User: The target is the ATP synthase epsilon chain from Chloroflexota.

Target sequence: MSFTLEIVTPERLTWSGEATALVLPTVDGEVGILPKHEPYVTVLGLGEGRITTKDGGVELLAIIGGFVQVRPDRVLVLAESADLAADLDLTAIEKAKAEAEQALAQVDQADPGAVATARAAMARALLHLNVAERRRRRG

Starting nanobody, numbered sequentially: QVQLQESGGGLVQPGGSLRLSCAASGSSVRMFNAGWYRQAPGKQRELVAAIISSGRTIYADSVKGRFTISRDNAKNTVYLQMNSLKPEDTAVYYCTALVTLSLLHYWGQGTQVTVSS

Reply: Every structure and binding outcome here is a computed prediction, with nothing measured.

User: What happens with threonine in place of the nanobody's Ser28 and leucine in place of Ile52?

Reply: Predicted affinity falls. In the parent sequence, Ser28 in CDR1 touches the target's Gly113, and Ile52 in CDR2 rests against its Pro10, Phe67 and Leu78. Leucine branches differently and may fit that hydrophobic patch less well, but the mutant cannot be placed reliably, and either mutation could be responsible.

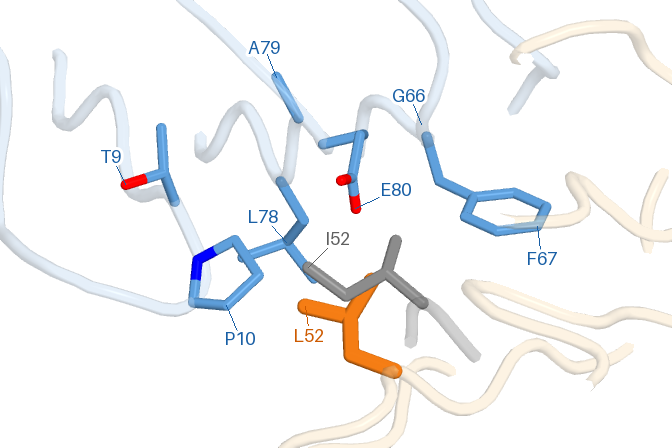
Leucine in place of Ile52 near the target's Pro10, Phe67 and Leu78, with the old side chain gray, the new one orange and target residues blue. Only one of the repeated predictions is pictured each time, with dashes for its possible hydrogen bonds; the discussion ignores those that don't recur across predictions.

User: And threonine in place of Ile58, with arginine in place of Leu101?

Reply: The modelled interface deteriorates, leaving no dependable pose. Ile58 in CDR2 lies across the target's strand residues Val41, Phe67, Gln69 and Leu78, while Leu101 in CDR3 has no consistent partner. A smaller, polar threonine may cover those strands poorly, though the arginine could also matter.

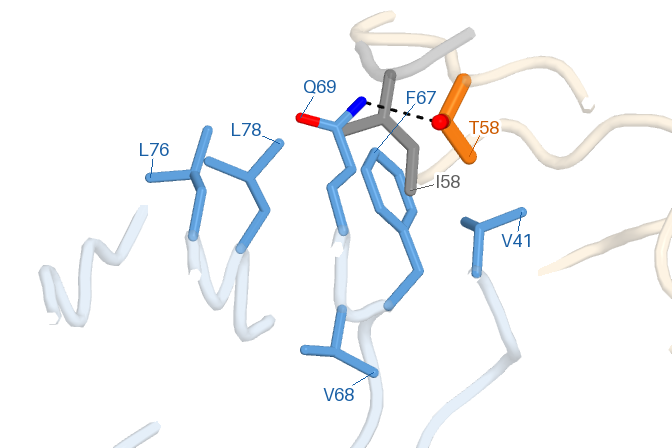
Threonine in place of Ile58, with the target's Val41, Phe67, Gln69 and Leu78.

User: What about tyrosine in place of Ile58 and isoleucine in place of Thr96?

Reply: Predicted affinity drops, and the binder's position is uncertain. Tyrosine may be too bulky where isoleucine fitted. Thr96, at the base of CDR3, only grazes the target's Val43, but its share cannot be separated.

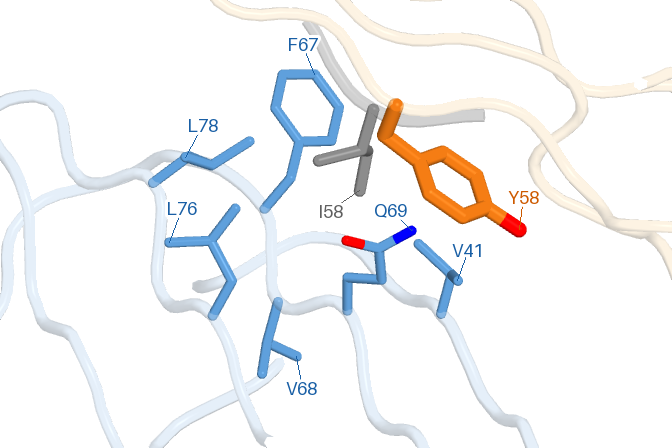
Tyrosine in place of Ile58, with the target's Val41, Phe67, Gln69 and Leu78.

User: How does aspartate in place of Ser28 fare?

Reply: Predicted affinity is about unchanged. The contact with the target's Gly113 goes, and the binder's Leu98 meets the target's Glu80. Position 28 seems to contribute little, and the parent sequence stays.

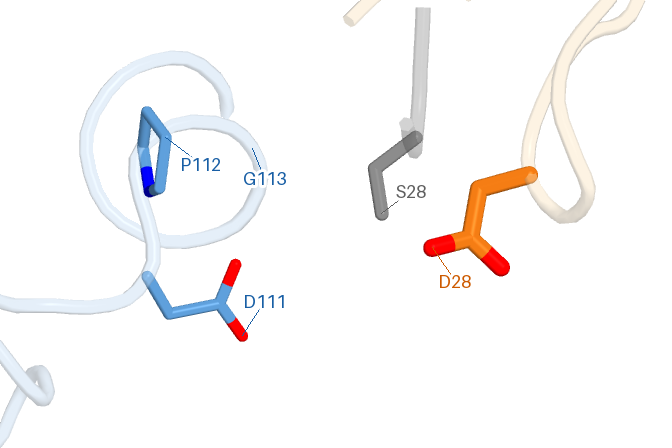
Aspartate in place of Ser28, near the target's Asp111, Pro112 and Gly113.

User: Valine in place of Ile58, and isoleucine in place of Leu101?

Reply: The modelled interface deteriorates, with no trustworthy pose. Both mutations keep hydrophobic character, but valine has less reach across the target's strands. Isoleucine's particular shape may matter at 58, although none of these mutants changes it alone.

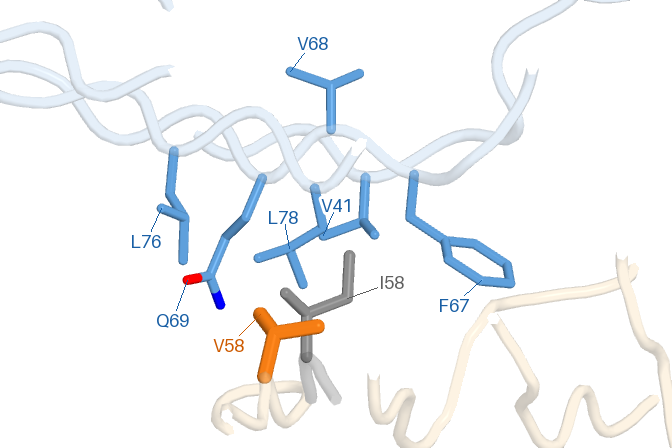
Valine in place of Ile58, with the target's Val41, Phe67, Gln69 and Leu78.

User: What does phenylalanine in place of Asn33 do?

Reply: It lowers predicted affinity. Asn33 in CDR1 sits against the target's Phe67. The mutant finds no settled pose, perhaps because a large ring crowds this spot and offers no side-chain hydrogen bonds.

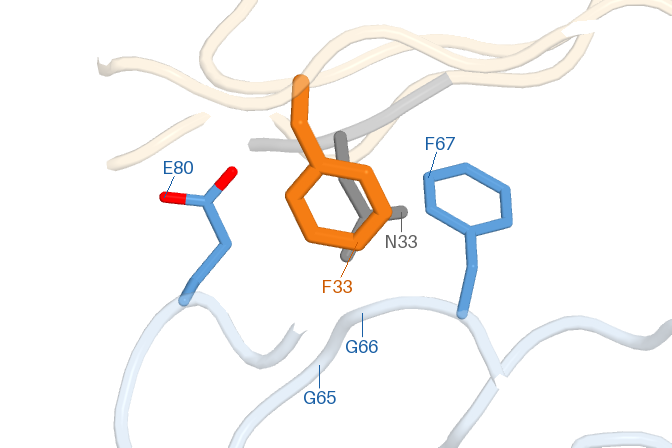
Phenylalanine in place of Asn33, near the target's Gly66, Phe67 and Glu80.

User: And valine in place of Thr100?

Reply: Predicted affinity rises. Thr100 in CDR3 has no regular partner, whereas valine lies against the target's Glu80. Swapping a hydroxyl for a methyl keeps the shape and probably makes burial easier, even though the binder's His105 loses touch with the target's Val43. This becomes the parent sequence.

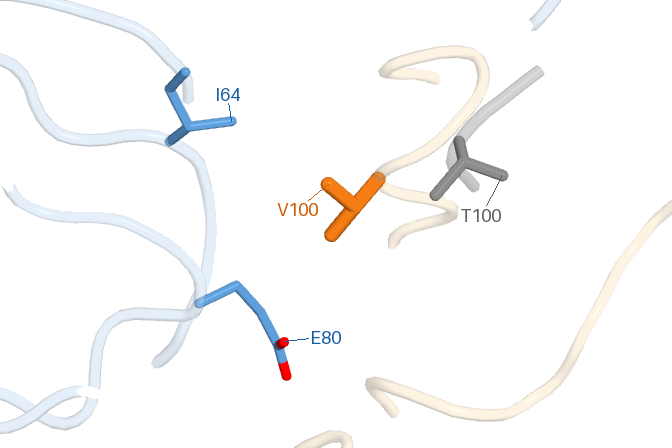
Valine in place of Thr100, with the target's Ile64 and Glu80.

User: What about threonine in place of Ser102 and glycine in place of Leu103?

Reply: Predicted affinity falls sharply, and no reliable pose emerges. In CDR3, Ser102 brushes the target's helix at Ala116 and Ala120, while Leu103 contacts its Leu46 and Ala120. Glycine removes that side chain and may loosen the loop, but the threonine could contribute too.

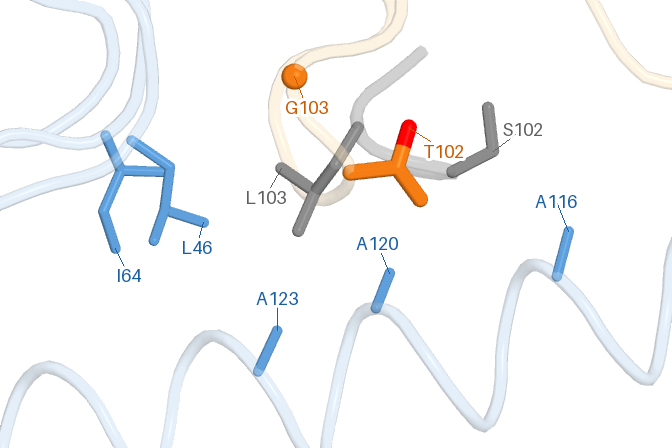
Threonine in place of Ser102 and glycine in place of Leu103, near the target's Leu46, Ala116 and Ala120.

User: Methionine in place of Ile52, together with tyrosine in place of Ile58?

Reply: The modelled interface deteriorates badly, and the pose is uncertain. Both isoleucines cover the target's Phe67 and Leu78, so changing them together may disrupt that patch. Tyrosine at 58 recurs from an earlier weaker mutant, making it a suspect without proving it responsible.

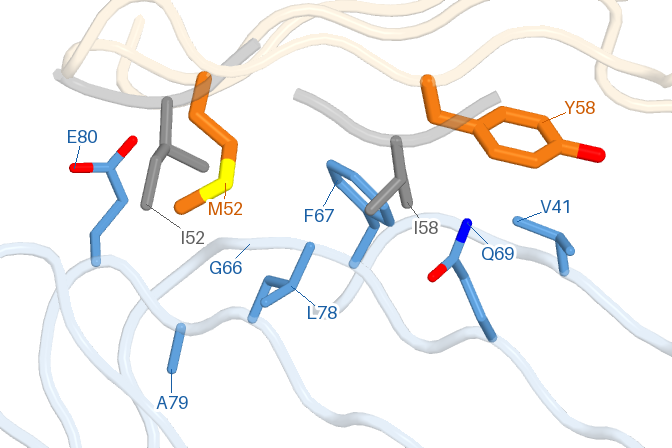
Methionine in place of Ile52 and tyrosine in place of Ile58, around the target's Phe67 and Leu78.

User: How about threonine in place of Asn33?

Reply: The modelled interface improves. Asn33 touches the target's Phe67 and hydrogen-bonds to its Glu80. Threonine keeps that bond, adds bonds from its own backbone to Glu80 and to the backbone of the target's Gly66, and nestles against Val43. A compact polar residue seems to suit this spot, unlike phenylalanine.

The pose also shifts. The binder's Phe32 reaches the target's Ile64 and Glu80, and Tyr37 reaches its Val27. Meanwhile, the binder's Leu47 and Ala50 leave Phe67, and Ile58 leaves Leu78. Thr33 is carried forward.

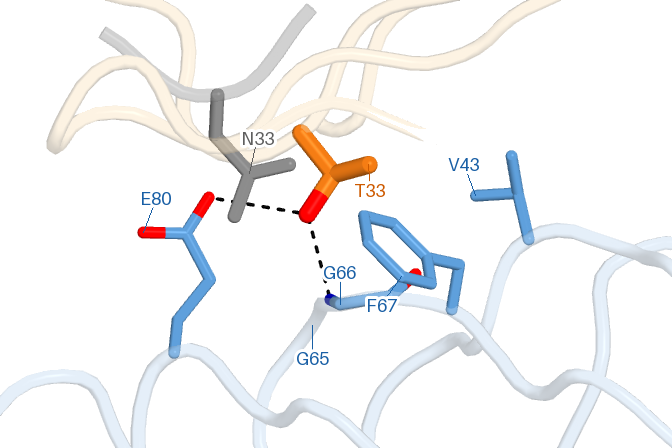
Threonine in place of Asn33, with the target's Val43, Gly66, Phe67 and Glu80.

User: What happens with threonine in place of Ser28 on its own?

Reply: Predicted affinity holds roughly level. Serine now skims the target's helix around Pro112, and threonine makes firmer contact with that proline. The binder's Arg45 also gains a salt bridge to the target's Asp28. Neither brings a clear benefit, so Ser28 stays.

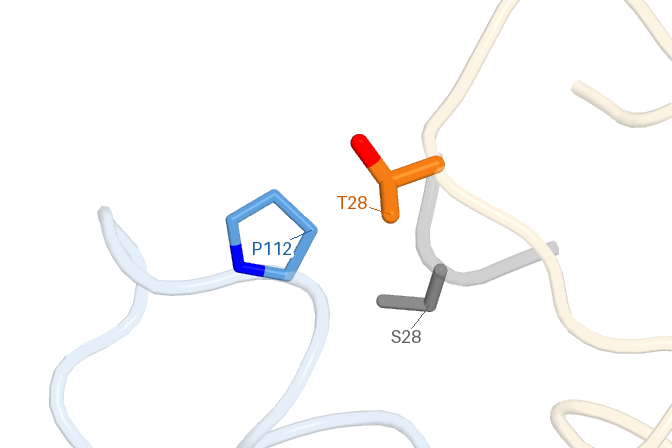
Threonine in place of Ser28 beside the target's Pro112, with the old binder laid onto the new pose.

User: And glutamate in place of Leu101, with alanine in place of Leu103?

Reply: Predicted affinity rises. Glutamate lies against the target's Arg119, as leucine does in the parent sequence, and the opposite charges may help, though no salt bridge appears. Alanine keeps contact with the target's Leu46 but gives up Ala123. The binder's Leu98 gains the target's Gly45, while Tyr37 loses Val27. Both mutations are kept, with their separate effects unknown.

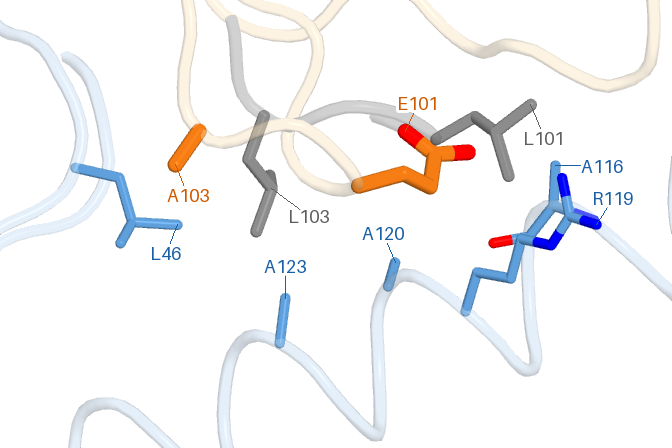
Glutamate in place of Leu101 and alanine in place of Leu103, near the target's Leu46, Arg119 and Ala123.

User: What about methionine in place of Ile52 and threonine in place of Leu104?

Reply: The modelled interface improves. Methionine retains the target's Gly66, Phe67 and Glu80 and trades Pro10 for Leu78. The binder's Thr33 and Ala50 gain Phe67 and Phe32 gains Gly65, though Thr33's backbone bond to Glu80 goes. Position 104 in CDR3 has no lasting contact either way.

Flexible methionine may suit the shifted pose with Ile58 intact, unlike its earlier setting, but the threonine could act indirectly. Both join the parent sequence.

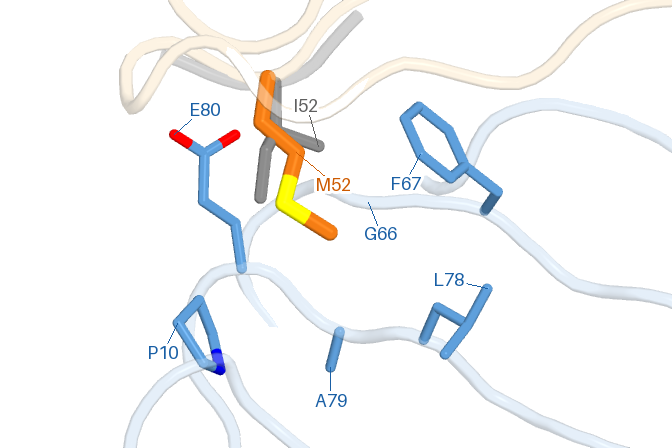
Methionine in place of Ile52, with the target's Pro10, Gly66, Phe67, Leu78 and Glu80.

User: Tyrosine in place of Phe32, and isoleucine in place of Ala103?

Reply: Predicted affinity falls steeply. Tyrosine in CDR1 keeps the target's Ile64 and Glu80 but loses Gly65, and isoleucine touches Leu46 just as alanine does. The binder's Ser54 loses its backbone bond to Glu80, while Thr33 regains one. A buried hydroxyl or crowding at 103 might be costly, but these modest contact changes do not explain so large a drop.

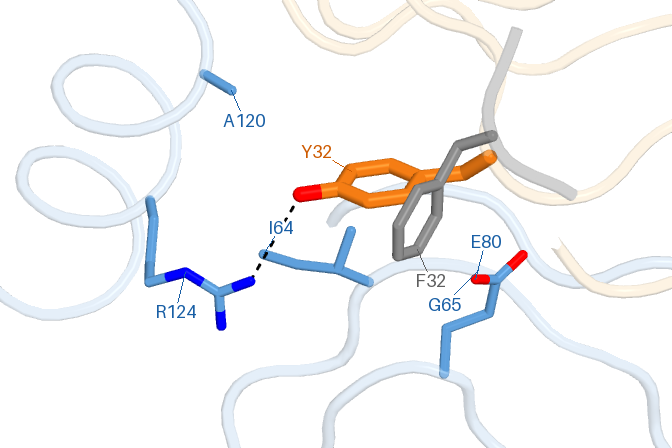
Tyrosine in place of Phe32, near the target's Ile64, Gly65 and Glu80.

User: And tyrosine in place of Ala50?

Reply: The modelled interface deteriorates. Ala50 in CDR2 touches the target's Phe67, whereas tyrosine meets Val43. The binder's Thr33 loses Val43 and its bond to Gly66, and Phe32 loses Gly65. The ring probably displaces CDR1, outweighing new contacts from the binder's Leu47 and Ser54. Ala50 stays.

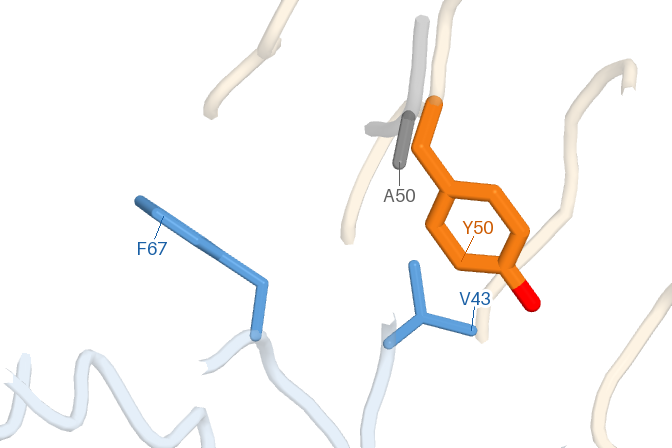
Tyrosine in place of Ala50, with the target's Val43 and Phe67.

User: Which design comes out best, and what does this target want?

Reply: The best carries Thr33, Met52, Val100, Glu101, Ala103 and Thr104, with a confidently modelled interface and far higher predicted affinity than the start.

Final sequence: QVQLQESGGGLVQPGGSLRLSCAASGSSVRMFTAGWYRQAPGKQRELVAAIMSSGRTIYADSVKGRFTISRDNAKNTVYLQMNSLKPEDTAVYYCTALVVESATHYWGQGTQVTVSS

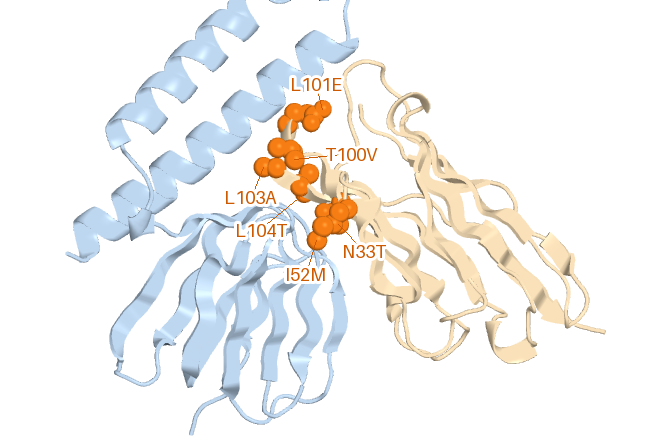
The final complex, with the target pale blue, the binder pale orange and side chains that differ from the start as orange spheres.

The predictions favor hydrophobic cover for the target's Phe67 from the binder's small Ala50, flexible Met52 and branched Ile58. Beside it, they favor compact, polar Thr33, which hydrogen-bonds to the target's Gly66 and Glu80. The binder's Ser53 and Ser54 also bond to Glu80, and Phe32 covers the target's Ile64 and Gly65.

In CDR3, they favor nonpolar Val100, which ends up against the target's Leu46, Ala120 and Arg124, and the pairing of acidic Glu101 by its Arg119 with small Ala103 by its Leu46. The framework's Tyr37 hydrogen-bonds to the target's Thr42 and Val43, and Arg45 pairs with its Asp28. Binder position 28 appears tolerant.

The predictions argue against aromatic rings at binder positions 33 and 50. On weaker evidence from paired mutations, they also discourage replacing Ile58, tyrosine at 32, and glycine or isoleucine at 103.